Client: How does a small protein grip a surface where patches of hydrocarbon lie among charged side chains and exposed backbone? My target is diadenosine tetraphosphate hydrolase from Kiloniella, possibly one domain of it.

Target sequence: MAFALHERLKADTVTITELEHCRVLLMNDSQYPWLILVPRYNDLRDLHDLSEDLFAPVMEEIRYVSEVLTKECDAFKINVAALGNMVPQLHIHIIARFEDDAAWPGPVWGVKEPRPYAIDDLKAIKSKLGTAIEGGCKSPE

Starting minibinder, 87 residues: GKEIKKLQTQANDDPSRGNTFANTFTYFAEDENGDEEVVLQLTFYYDKDKGTYSLVIAIEGEKPVTRPISKEAFERARKLIPPHRYI

Predicted starting complex, target first:
Amino acid sequence: MAFALHERLKADTVTITELEHCRVLLMNDSQYPWLILVPRYNDLRDLHDLSEDLFAPVMEEIRYVSEVLTKECDAFKINVAALGNMVPQLHIHIIARFEDDAAWPGPVWGVKEPRPYAIDDLKAIKSKLGTAIEGGCKSPE
Amino acid sequence: GKEIKKLQTQANDDPSRGNTFANTFTYFAEDENGDEEVVLQLTFYYDKDKGTYSLVIAIEGEKPVTRPISKEAFERARKLIPPHRYI
Repeated sequence: MAFALHERLKADTVTITELEHCRVLLMNDSQYPWLILVPRYNDLRDLHDLSEDLFAPVMEEIRYVSEVLTKECDAFKINVAALGNMVPQLHIHIIARFEDDAAWPGPVWGVKEPRPYAIDDLKAIKSKLGTAIEGGCKSPE
Repeated sequence: GKEIKKLQTQANDDPSRGNTFANTFTYFAEDENGDEEVVLQLTFYYDKDKGTYSLVIAIEGEKPVTRPISKEAFERARKLIPPHRYI
């Protein structure tokens, strides 16, 4: 069966790009640079559902995207979480954090209502992060 | 891409963010490659300090336009936004 993104993820995000294993989504909340990785395999609920041959490659994509997000946003820290009881489809949050951000020093859940990106800002961050993620996929020399 | 395929809605009712409240409707179309692009954004503002209501209309590729609106129009727009649930 073809892979399908859960409707709640689709409704709250925009697609940035595709990696070998994961779709990269951006949460439409301008308060935090907030990416979500969704491994494109059916019947995954939690990280332990990834097969042995998929676990390491998916974790490497999480590591890679965390590194790109840190660099592109000059983040103080990255939070990585597989939280998401309302959406059973496996998805991994990767969130750039700043000492002056809206939720600091706590997690971003339940702190403030989302604030959407303005139209030009959404286009800009989608392009910036998409280019950076795709550009870093080049083989080393 | 002219046909609207997705609407995202957000409400900012948080008084700790100052005296301006914003309710936003973001409309997406698909381009020729099936990629999502924002084509229209409507933001309904209430400025508590000034007691004024306004609408910012942002169309892709154009400068945003701000117009005064009624309290009733602001409230009708807010009622269309469901409570946010985290994913």

Consultant: It has to cover the hydrocarbon while giving hydrogen-bond partners to polar groups that lose their water. The structures here, and each swap's effect on binding, are computed rather than measured. Every trial is made from, and compared with, the best design so far, called the baseline.

Client: What does Q41M do in the binder's third strand?

Consultant: Predicted binding is about the same, so the baseline stays. Binder Gln41 hydrogen-bonds to the backbone of target Tyr117 and Ile119. Methionine gives up those bonds but lies against target Ala118 and Ile119, so nonpolar contact may compensate.

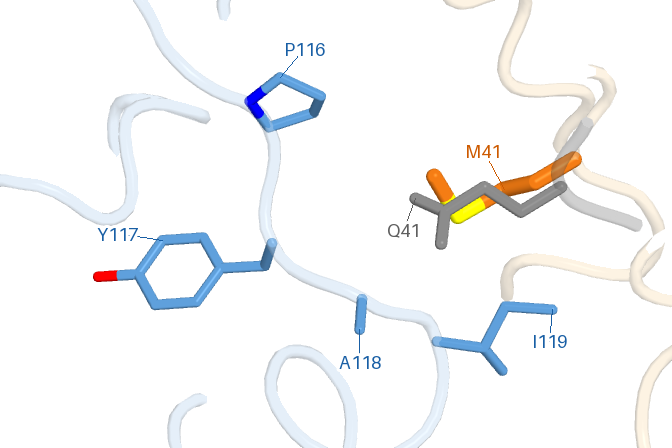
Q41M is shown with the old side chain in gray, the new one in orange, and target Pro116, Tyr117, Ala118 and Ile119 in blue. The close-ups each come from a single predicted structure, whose polar contacts are dashed; only those that persist from model to model count as bonds in the text.

Client: And Q10L, in the first strand?

Consultant: It ranks lower and is dropped. Binder Gln10 rests against target Pro116. The leucine variant has no reliably modelled placement, so contacts cannot explain the loss.

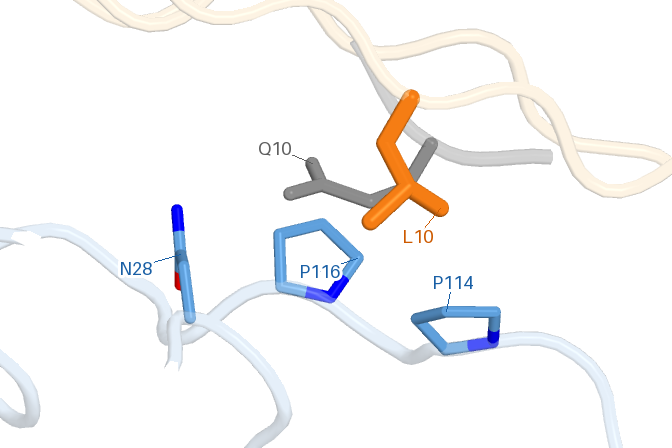
Q10L appears with target Asn28, Pro114 and Pro116.

Client: What about T26Y/Y86F, in the second strand and the tail?

Consultant: Predicted binding is far weaker, and neither swap is kept. Binder Thr26 only grazes target Asn28 and Pro116, while binder Tyr86 lies on target Trp109 and Gly110 and hydrogen-bonds to the Lys112 backbone. The variant cannot be placed with confidence; added bulk, the missing hydroxyl or both could be responsible.

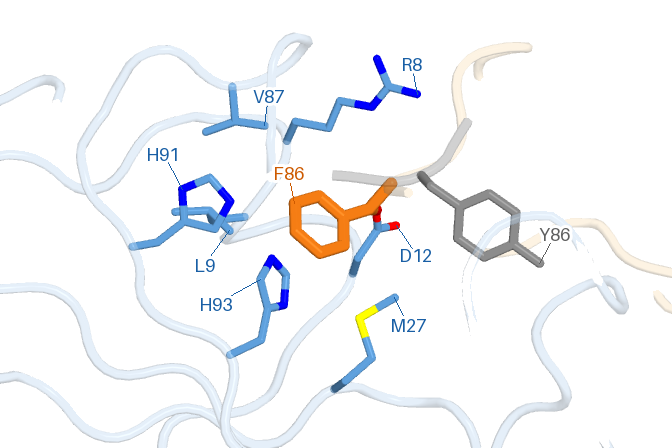
Y86F is drawn with target residues including Arg8, Leu9, Met27 and Val87.

Client: How does N12Y fare in the first strand?

Consultant: It ranks far higher and becomes the baseline. Binder Asn12 hardly reaches target Glu113 and Arg115, whereas tyrosine settles against Arg115 and Pro116. A broad ring probably suits the proline and the arginine's long side chain. Binder Pro15 also gains contact with target Arg115, and binder Arg17 no longer sits near that like charge.

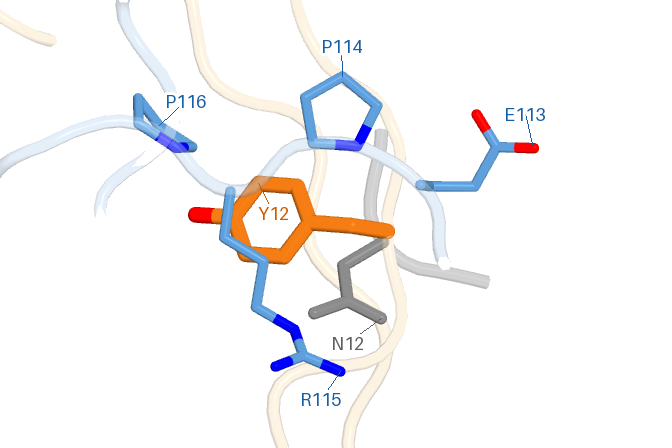
N12Y is shown beside target Glu113, Pro114, Arg115 and Pro116.

Client: What follows from E37N in the third strand?

Consultant: The predicted effect is neutral, and it is not adopted. Binder Glu37 has no lasting target contact and asparagine merely brushes target Lys126, so this charge seems to matter little.

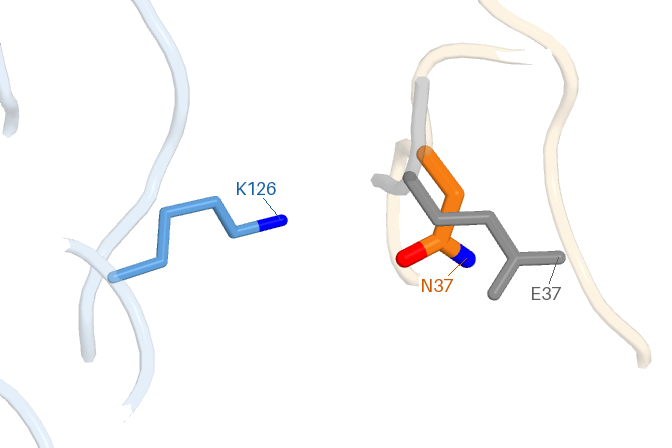
E37N appears with target Lys126.

Client: And Q10H/Y86P, in the first strand and the tail?

Consultant: The pair is predicted to strengthen binding, and both swaps join the baseline. Binder His10 keeps glutamine's contacts with target Pro114 and Pro116, and adds packing against Asn28 and a hydrogen bond to its backbone. Binder Pro86 loses tyrosine's packing and its hydrogen bond, which in this background goes to the backbone of target Gly110. The contacts point toward histidine as the source of the gain, but neither swap is tested alone.

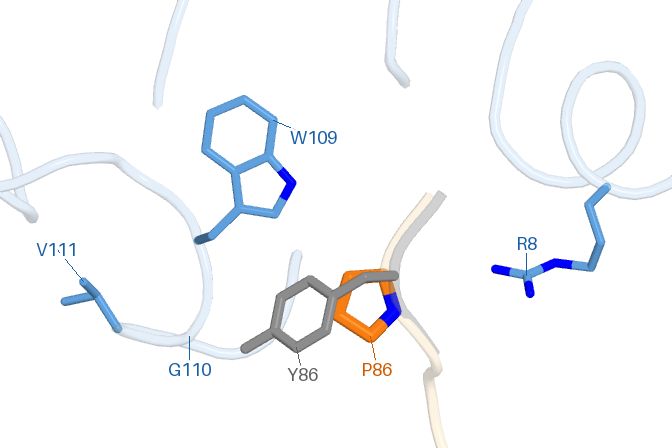
Y86P is drawn with target Arg8, Trp109, Gly110 and Val111.

Client: What about E36N/I59V, in the third and fourth strands?

Consultant: It ranks about level, leaving the baseline unchanged. Binder Asn36 loses glutamate's hydrogen bond to the backbone of target Thr15 but keeps its own backbone bond to target Lys126, which needs no particular side chain. Either residue at binder position 59 only skims target Ile119.

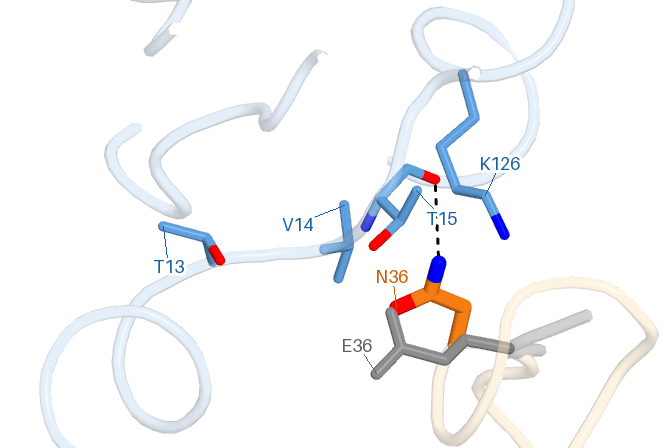
E36N is shown with target Thr13, Val14, Thr15 and Lys126.

Client: How does V38A/H84P do, in the third strand and the tail?

Consultant: Predicted binding hardly changes, so the pair is set aside. Binder Val38 touches target Ile119 and Leu122, while the shorter alanine reaches only Ile119. At binder position 84, proline trades contact with target Pro114 for Glu113.

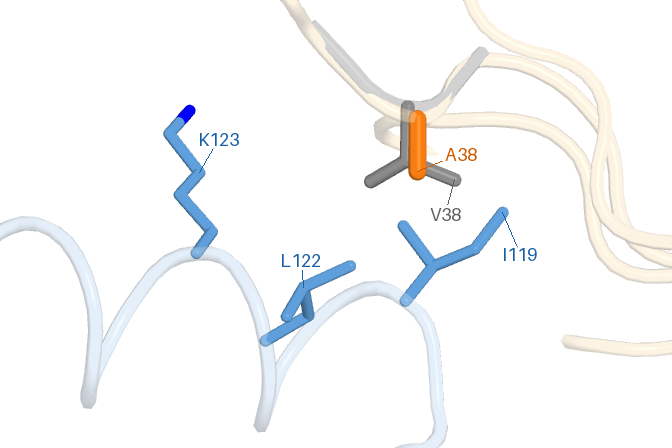
V38A appears with target Ile119, Leu122 and Lys123.

Client: What does T26Y do alone?

Consultant: The predicted effect is strongly negative, so threonine stays. Tyrosine gains packing on target Pro116 and Leu122 and a hydrogen bond to the Tyr117 backbone. However, binder Phe28 loses target Leu122, binder Gln41 loses its bond to target Tyr117, and binder His10 loses target Pro114. The large ring appears to displace its neighbors, which may also explain the earlier result with T26Y/Y86F.

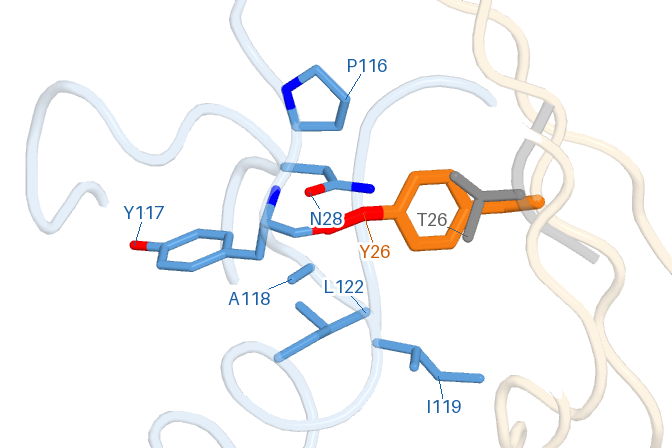
T26Y is drawn with target residues including Pro116, Tyr117 and Leu122.

Client: And F21K/V38A, in the second and third strands?

Consultant: This trial ranks higher, and both swaps are carried forward. Neither phenylalanine nor lysine at binder position 21 holds a target contact, and binder Ala38 again keeps target Ile119 while losing Leu122. The contacts do not explain the gain, and neither swap can take sole credit.

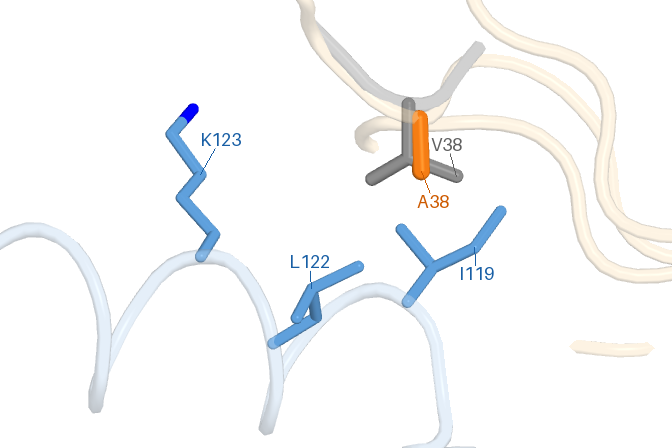
V38A is shown beside target Ile119, Leu122 and Lys123.

Client: What happens with F28G/R85D, in the second strand and the tail?

Consultant: The pair is predicted to weaken binding greatly and is discarded. Glycine removes the binder ring that covers target Val14 and Leu122, and may loosen the strand. Binder Lys6 also loses its bonds to the backbone of target Lys10 and Thr13. Binder Asp85 keeps the backbone bond to target Arg8 while removing a like charge, so glycine is the likelier cause, though it is not isolated.

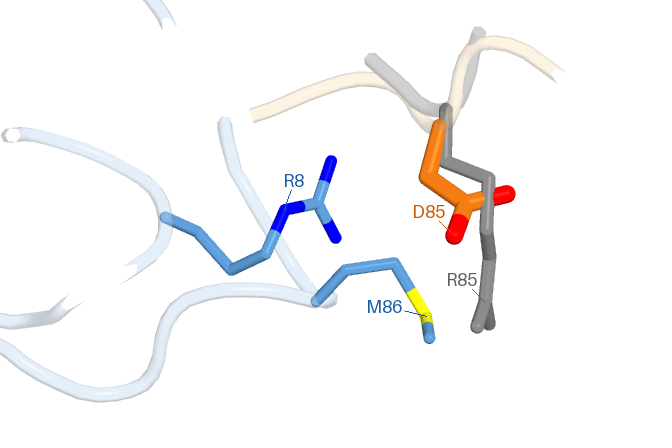
R85D appears with target Arg8 and Met86.

Client: How about V39F in the third strand?

Consultant: The ranking is essentially unchanged, and valine stays. Both side chains scarcely meet target Ile119, so the ring apparently adds no useful contact.

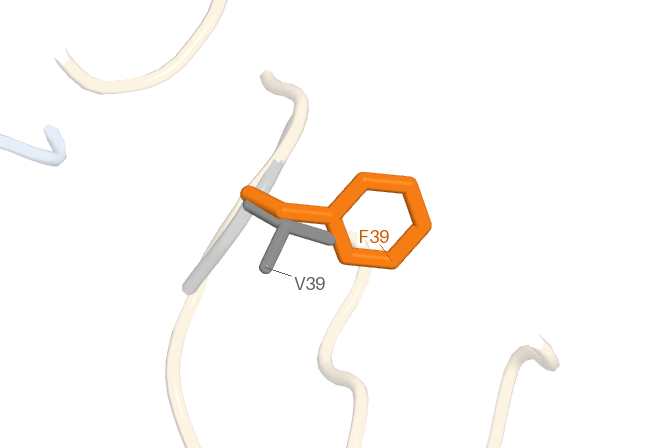
V39F is shown with no target residue near enough to draw.

Client: And Y46F/R85I, in the third strand and the tail?

Consultant: The predicted effect is negligible, so the baseline holds. Binder position 46 has no steady target partner with either ring. Binder Ile85 retains the backbone bond to target Arg8, removes the like charge and touches target Met86. That suggests the neighboring arginines carry little penalty.

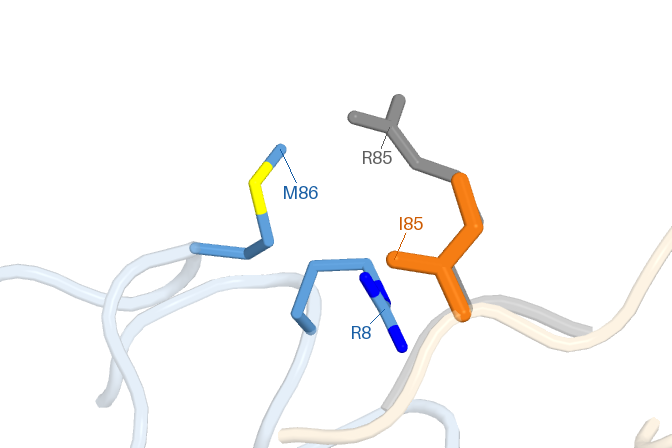
R85I is drawn with target Arg8 and Met86.

Client: What does L40G do in the third strand?

Consultant: Predicted binding is similar, and leucine is retained. Either residue has only glancing contact with target Ile119, so there is probably little interface to lose.

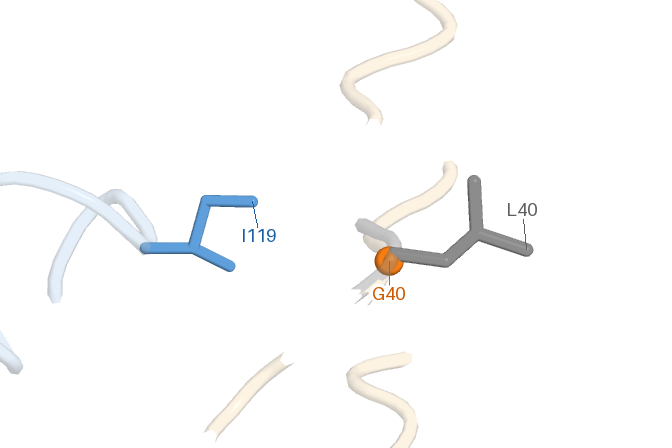
L40G appears with target Ile119.

Client: What about H10F/Q41Y, in the first and third strands?

Consultant: It ranks lower and is not kept. Binder Phe10 preserves histidine's packing but cannot hydrogen-bond to the backbone of target Asn28. Binder Tyr41 spreads over target Tyr117, Ala118 and Ile119, keeping the Tyr117 backbone bond but losing the one to Ile119. Extra packing seems not to repay the lost bonds, though each swap's share is unknown.

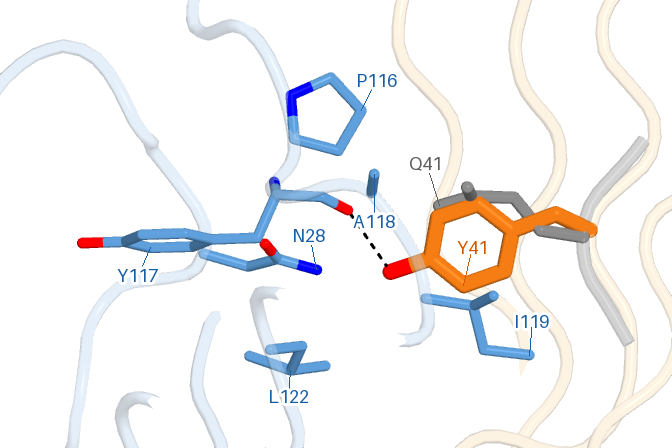
Q41Y is shown with target residues including Tyr117, Ala118 and Ile119.

Client: And Y12M in the first strand?

Consultant: Predicted binding is weaker, so tyrosine remains. Methionine touches the same target residues, Arg115 and Pro116, so the partners alone do not explain it. A flat, rigid ring may cover them better than flexible methionine or short asparagine.

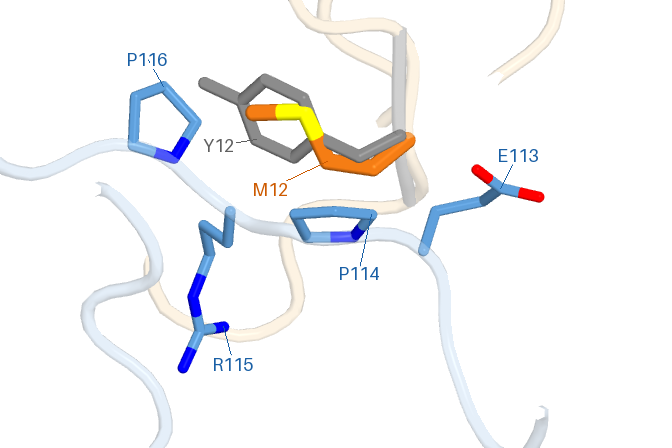
Y12M is drawn with target Glu113, Pro114, Arg115 and Pro116.

Client: Which design ranks highest overall?

Consultant: The one carrying Q10H/N12Y/F21K/V38A/Y86P. It ranks far higher than the start, and its interface is modelled with confidence.

Final sequence: GKEIKKLQTHAYDDPSRGNTKANTFTYFAEDENGDEEAVLQLTFYYDKDKGTYSLVIAIEGEKPVTRPISKEAFERARKLIPPHRPI

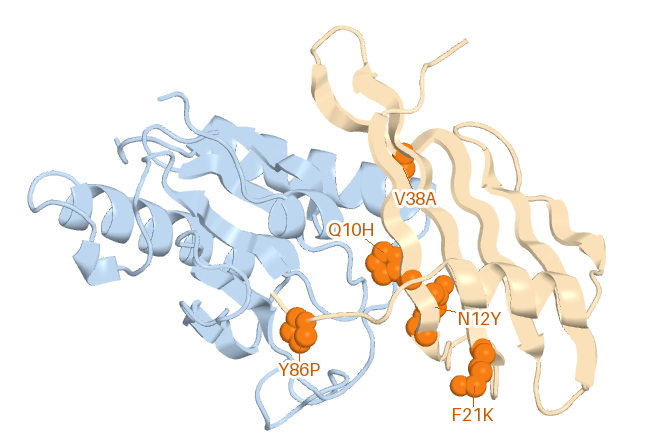
The final complex shows the target in pale blue and the binder in pale orange, with side chains that differ from the start as orange spheres.

Client: So what does this target want from a binder?

Consultant: The predictions favor covering the target loop around Pro116 while hydrogen-bonding to exposed backbone. The clearest preference is tyrosine at binder position 12, against target Arg115 and Pro116. Paired swaps also suggest a polar ring, histidine, at binder position 10 for target Asn28, and a large nonpolar side chain at binder position 28 for target Val14 and Leu122.

Binder Lys6, Gln8 and Gln41 supply bonds to the target backbone, although methionine is tolerated at 41. Binder Ile87 lies against target Leu9, Met27 and Val87. Positions 6, 8 and 87 are never varied, so their roles rest on the modelled structure alone.

The predictions favor keeping binder position 26 small, and disfavor leucine at 10, methionine at 12 and probably glycine at 28. Swaps at the fringe, such as 37, 39 and 40, offer little, and bulk that gains contacts at its neighbors' expense is best avoided.